# Designing a minibinder for a Cyanophyceae Crp/Fnr regulator

The target is a putative Crp/Fnr family transcriptional regulator from Cyanophyceae.

Target sequence: MKKVLFLFGELNDDDLDWIIARGQLEKISPNTILIEQDQPIDKLYILLKGQVEVLRTDQDSTQVIAKGGSGEVFGEMSFIDNLLPSATVKATENSVVLSIPCLQLADRLNQDIGFSSRFYRAITLFLSSRLRHTLKNLAYNPKEEEKEDIEPQNLPPAFLDVLPFAEARFDWLLRRVNNHI

Starting binder: MKKEALEILRELFKALKKDVENALDKAKKNDGDDEDDIEGLKAILSAIDDAEQELDALMKIFEEEEKKKKKKH

Structure prediction before any mutation:
């Protein structure tokens, strides 16, 4: 399940309107670096269209450690933990992102307790679901490699009830972007 | 491997807890904030505490597996 659906399941319409109003739609060429390993970030990104690779460079060796498409969110972990990114995010094709300035997001979280509550709940749900997925894999199949994507069955029933709504809201955003671009 | 991923999650939960605690402290100082939103932040702190307990249990499983490997060798 894509990270954006956790946000779109927990955030309300006013929250999303704020994100869209403060964000910037950016057309991204192939090979553009959105987030650079060990460099400060100033924006979070929601990937709307296209593809990225996640790269890690260790002692002159660079590896592709993940790939991402529409609905992936980048920069949110560095925003939360205040650590430099451990990997580079690079577009591999013509892409469209919604970029959200970190300073404005931090100001909103500081000023609007409701937005803070919903945003932090989305992040907590995502992280908790990843942890429970790891526990389940250890109990039933300890030799199998863990998948990074969270499957819907590992989510609380209350969140599963809102998941179709979150998907519809993201689809609405994609349609709006297609009409505006 | 799995241990490294769990340590990353531990640090993220710690940072998230700090952010939620800061938001809650600020909300308690502001009389205009909605009580439902304050209770929401408290529930998130409880969920983070539960997740940290689950994480500690999982880390113990990895520690026990490492000890078993050393004893077999």

Every structure here, and every verdict on whether binding rises, falls or holds, is computed rather than measured.

## Design 1: A15L, D37N

The starting binder is the first incumbent, or best design so far. Its A15 rests on target I80 and D81, while D37 contacts target I113 and G114, hydrogen-bonding to the latter's backbone. What is the effect on binding?

Prediction: Negative. No reliable pose emerges. Leucine may crowd alanine's site, but D37N could also be responsible.

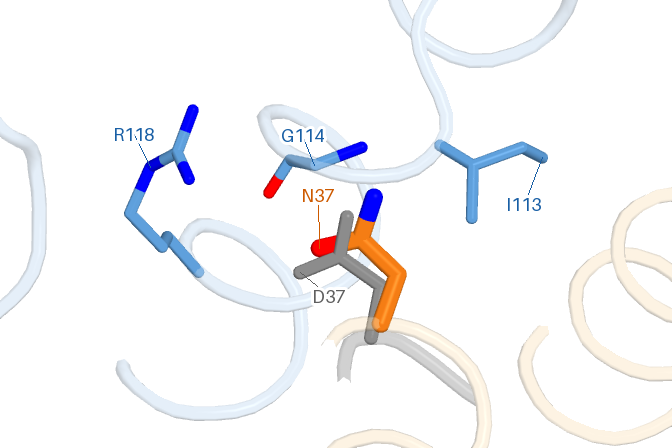
D37N beside target I113, G114 and R118, with the old side chain gray, the new one orange and target residues blue. The close-ups each come from a single predicted structure, whose polar contacts are dashed; some don't hold up in repeat predictions, and the text doesn't count them.

## Design 2: F13L, A15R

Binder F13 lies against target L127, and A15 against target I80 and D81. Which direction does binding move?

Prediction: Sharply downward. The binder's placement becomes uncertain. Losing the aromatic ring or forcing arginine into a small space could explain this.

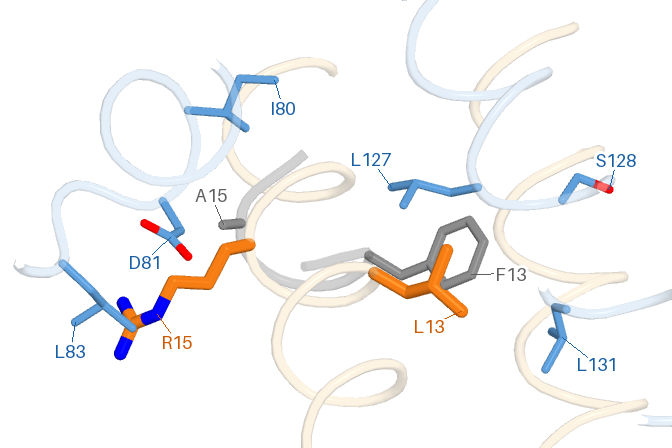
A15R and F13L with target I80, D81, L83, L127, S128 and L131.

## Design 3: E11R, A51S

Binder E11 has no lasting target contact, and A51 grazes target S128 and L131. Would one anticipate weaker binding than the incumbent's?

Prediction: No, much stronger. R11 reaches target L83, and S51 hydrogen-bonds to target S128. Either added contact may contribute, and both changes carry forward.

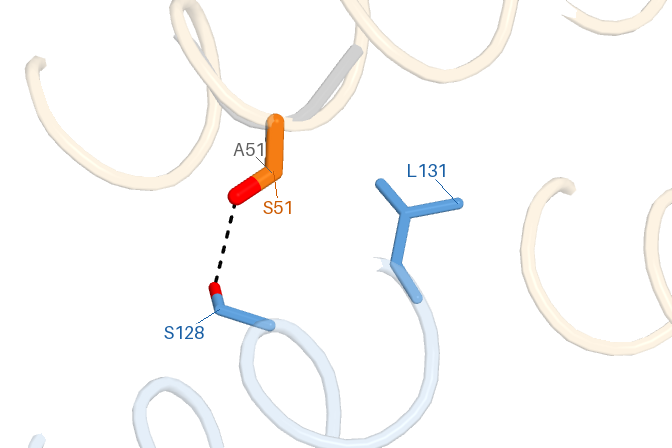
A51S with target S128 and L131.

## Design 4: K2D, V20W, G40Q

Binder K2 touches target L138, V20 meets target Y120, and G40 brushes target S117 and R121. What is the effect on binding?

Prediction: Strongly negative. No dependable complex is modelled. Tryptophan and glutamine add bulk near the target's helix, so crowding is plausible, though K2D may share the blame.

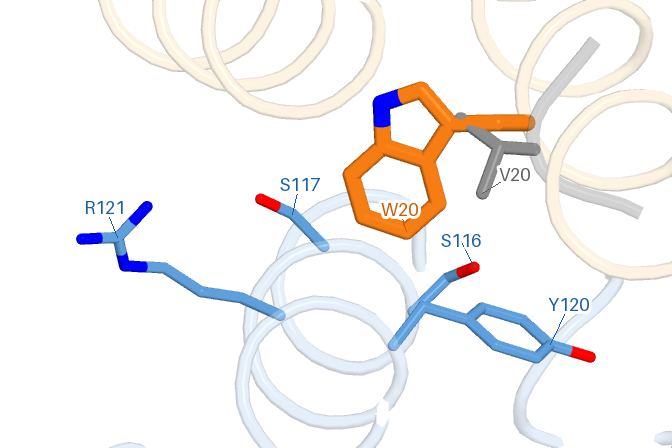
V20W with target S116, S117, Y120 and R121.

## Design 5: K26R, L55I

Binder K26 hydrogen-bonds to target N110, including its backbone, and L55 sits on target L131. Which way does binding move?

Prediction: Upward. R26 keeps those bonds, nestles against N110 and also bonds to target L109's backbone, while I55 retains L131. Arginine's extra hydrogen-bond donors offer a likely, though not isolated, explanation. Both changes join the incumbent.

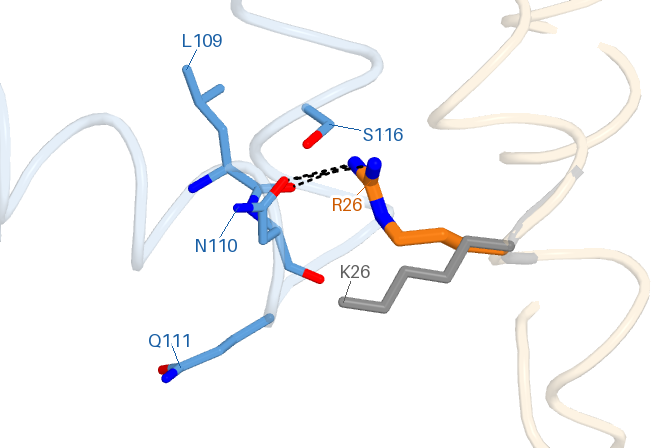
K26R with target L109, N110, Q111 and S116.

## Design 6: F13R, L16Q

Binder F13 covers target L127, and L16 fits against target Y120, I123 and T124. Should one expect weaker binding than the incumbent's?

Prediction: Yes, far weaker. The pose is unresolved. Both changes put polar groups on a largely hydrophobic patch, where burying them is probably costly.

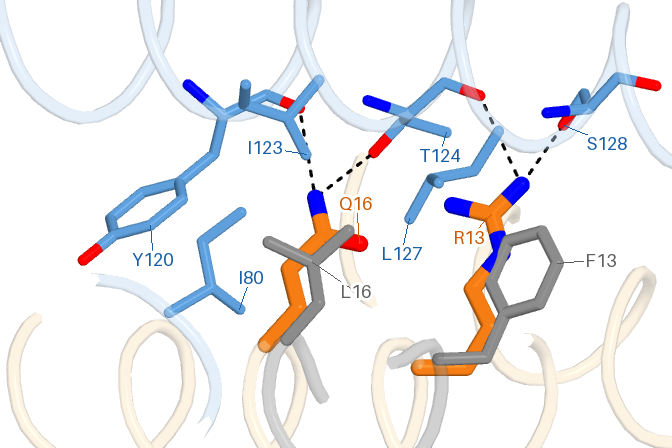
L16Q and F13R with target I80, Y120, I123, T124, L127 and S128.

## Design 7: E4D, F13I, E54A

Binder E4 skims target R56, F13 contacts target L127, and E54 leans on target L131. How is binding affected?

Prediction: Very negatively. I13 still meets L127, but D4 and A54 make no persistent target contact. Binder L6 loses target T134, although binder L12 gains target I80. Shorter side chains may leave too little surface covered.

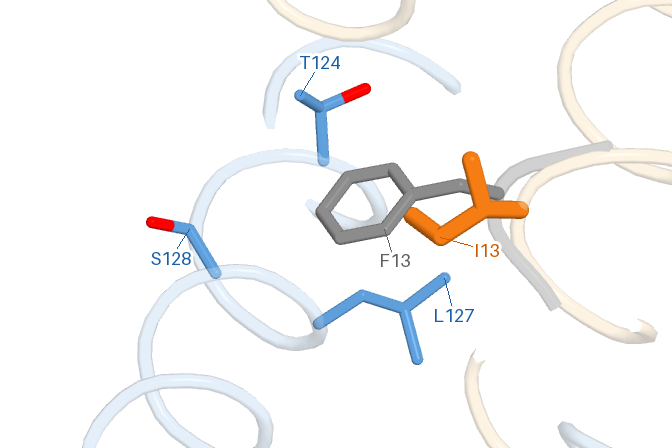
F13I with target T124, L127 and S128.

## Design 8: A15V, A23W, A27W

Binder A15 touches target I80 and D81, A23 grazes target I113, S116 and Y120, and A27 rests on I113. Where does binding go?

Prediction: Steeply downward. The binder cannot be placed with confidence. These alanines probably allow a close approach that larger side chains obstruct.

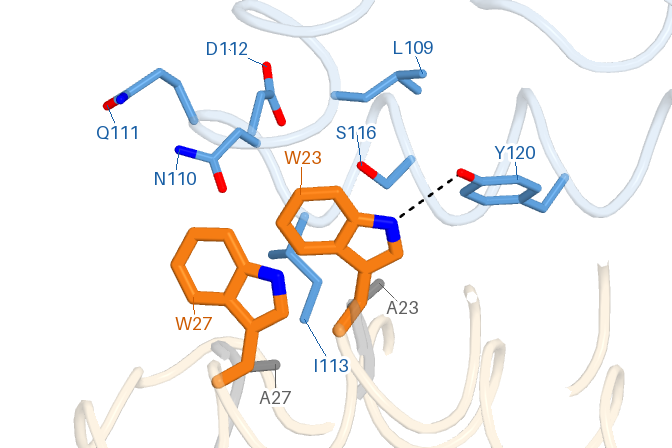
A23W and A27W with target L109, N110, Q111, D112, I113, S116 and Y120.

## Design 9: A15V, I48Y

Binder A15 adjoins target I80 and D81, and I48 only just reaches target T124. Would one anticipate a weaker binder than the incumbent?

Prediction: Yes, much weaker. V15 keeps both neighbors, and Y48 presses on T124 and hydrogen-bonds to it. However, binder L16 loses T124, and binder R26 loses its bond to target L109. The added bulk may shift the binder.

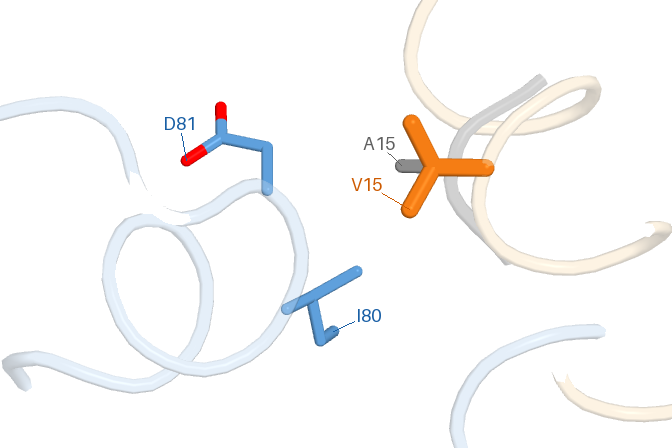
A15V with target I80 and D81.

## Design 10: A15S, L16I

Binder A15 meets target I80 and D81, while L16 meets target Y120, I123 and T124. What is the effect on binding?

Prediction: Neutral. S15 keeps its partners, and I16 loses T124. Binder D19 gains a hydrogen bond to Y120, while binder R26 and A27 lose target L109 and I113, respectively. These conservative changes seem tolerable, but the incumbent stays.

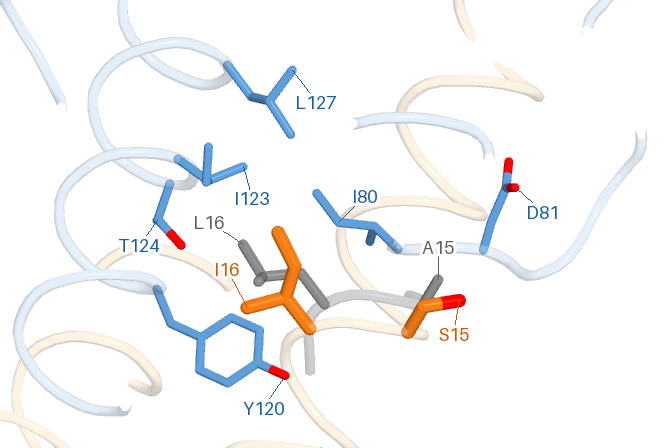
L16I and A15S with target I80, D81, Y120, I123, T124 and L127.

## Design 11: K2E, D33E, I44E

Binder K2 bonds to target N137's backbone and touches target L138. Binder D33 brushes target I113, and I44 spans target S117, Y120, R121 and T124. In which direction does binding shift?

Prediction: Downward. E2 lies against target T134, N137 and L138 without the bond, and E33 settles on I113. E44 keeps R121 and hydrogen-bonds to T124 but loses S117 and Y120. Giving up isoleucine's broad hydrophobic contact is a plausible cost.

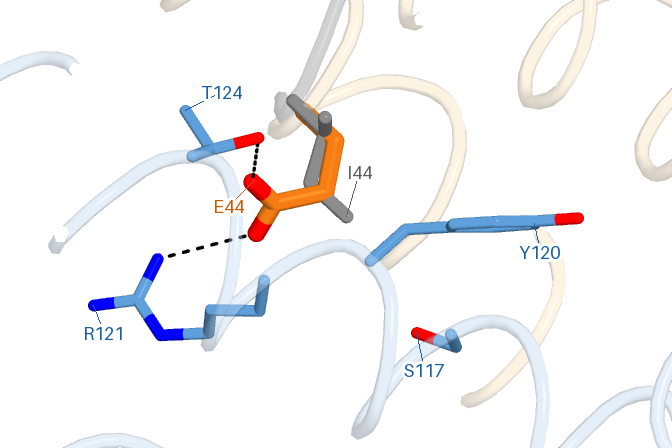
I44E with target S117, Y120, R121 and T124.

## Design 12: R26Y, D33I, I48S

Binder R26 hydrogen-bonds to target L109 and N110. Binder D33 and I48 lightly touch target I113 and T124, respectively. Is weaker binding than the incumbent's anticipated?

Prediction: Yes, weaker. Y26 and I33 both lie on I113, and S48 still skims T124. The new packing probably fails to repay arginine's lost hydrogen bonds.

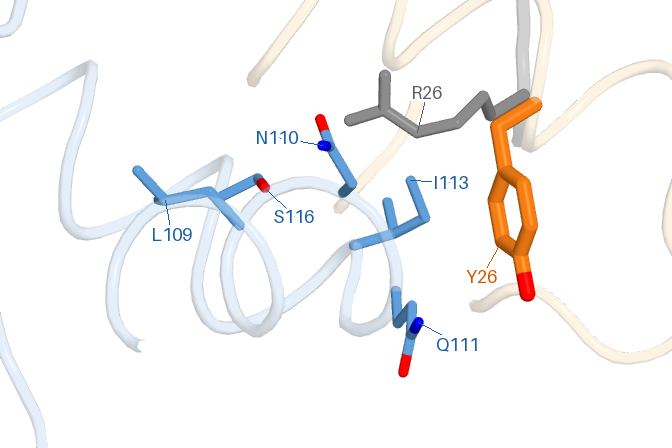
R26Y with target L109, N110, Q111, I113 and S116.

## Design 13: A5E, D19H, L58T

Binder A5 has no stable target contact, D19 touches target Y120, and L58 rests on target L135 and L138. What effect does this have on binding?

Prediction: Positive. E5 forms a salt bridge with target R130 and contacts target T134. H19 keeps Y120 and adds packing and a backbone hydrogen bond with target I80. T58 retains only L135. The new contacts plausibly outweigh that loss, and all three changes carry forward.

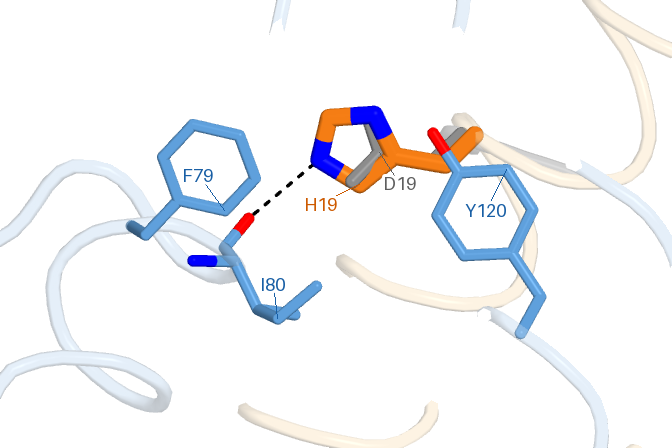
D19H with target F79, I80 and Y120.

## Design 14: K2I, K67A

Binder K2 lies on target N137 and L138, bonding to N137's backbone, while K67 has no regular target partner. Which way does binding go?

Prediction: Nowhere; it stays about flat. I2 keeps only L138, and A67 remains unengaged. The lysine's bond appears dispensable. The incumbent stands.

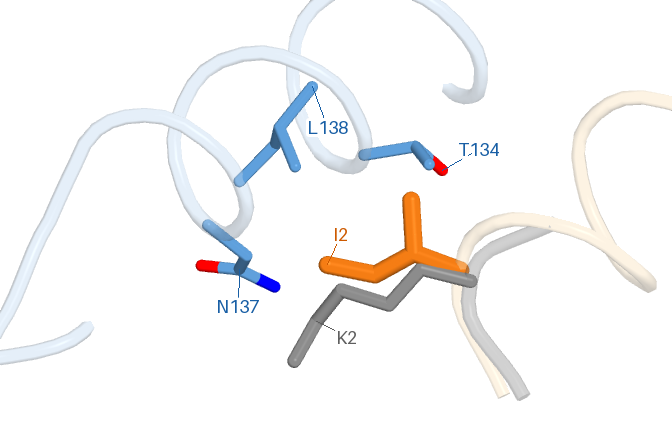
K2I with target T134, N137 and L138.

## Design 15: K2I, I8T, K69R

Binder K2 again starts on target N137 and L138, I8 grazes target R130, and K69 makes no sustained target contact. Would one expect binding to fall below the incumbent's?

Prediction: No, it should be comparable. I2 touches both partners without the hydrogen bond, while T8 and R69 behave like their predecessors. These peripheral positions seem permissive, and the incumbent remains.

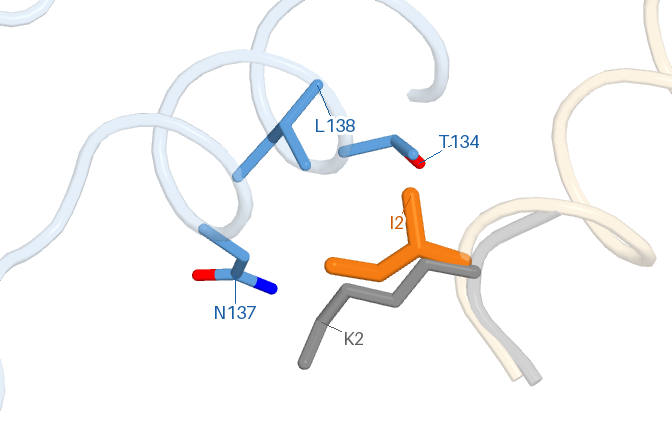
K2I alongside target T134, N137 and L138.

## Design 16: I8T, D34Y

Binder I8 brushes target R130, and D34, in the binder's loop, has no consistent target contact. What is the effect on binding?

Prediction: Neutral. T8 still brushes R130, and Y34 reaches target I113. Meanwhile binder R11 loses target L83, and binder I44 loses target S117 and Y120. Gains and losses may cancel, and the incumbent is kept.

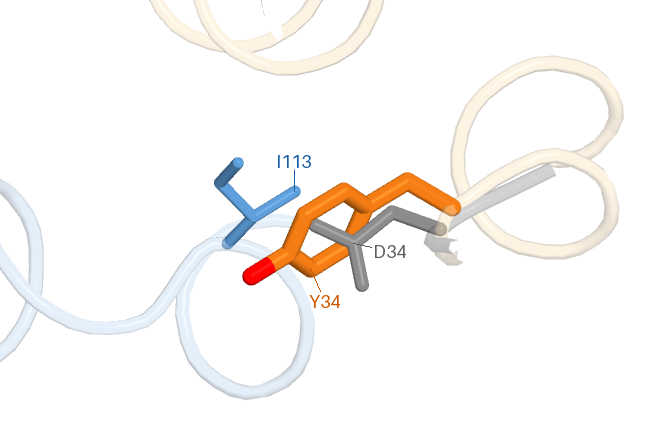
D34Y with target I113.

## The resulting binder

Design 13 is the overall best, combining A5E, E11R, D19H, K26R, A51S, L55I and L58T. It has a confidently modelled interface and is predicted to bind far better than the start.

Final binder: MKKEELEILRRLFKALKKHVENALDRAKKNDGDDEDDIEGLKAILSAIDDSEQEIDATMKIFEEEEKKKKKKH

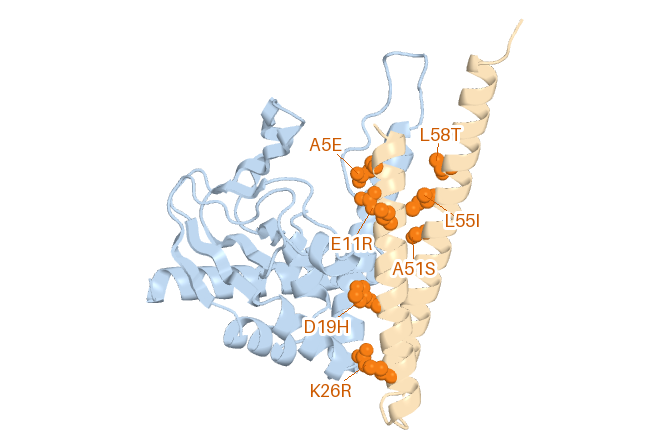
The whole final complex, with the target pale blue, the binder pale orange and side chains that differ from the start as orange spheres.

## What this target wants

The predictions favor a hydrophobic core. Binder L9, L12, F13, L16, V20, I44 and I55 cover a mostly helical target surface including M77, I80, Y120, I123, T124, L127 and L131. Small residues suit the close approaches: alanine or serine at binder position 15, and alanine at 23 and 27.

Around that core, they favor polar side chains with specific partners: binder E5 with target R130, H19 with target I80's backbone, R26 with the backbones of target L109 and N110, D37 with target G114's backbone, and E54 with target R132. Binder R11 and S51 arrived together with the largest predicted gain, although S51's bond to target S128 is not evident in the final model. Binder positions 8, 34, 67 and 69 appear tolerant.

The predictions discourage replacing binder F13, making position 16 or 44 polar, and adding bulk at 15, 20, 23, 27, 40 or 48. Because every design combines changes, these preferences for individual positions remain inferences.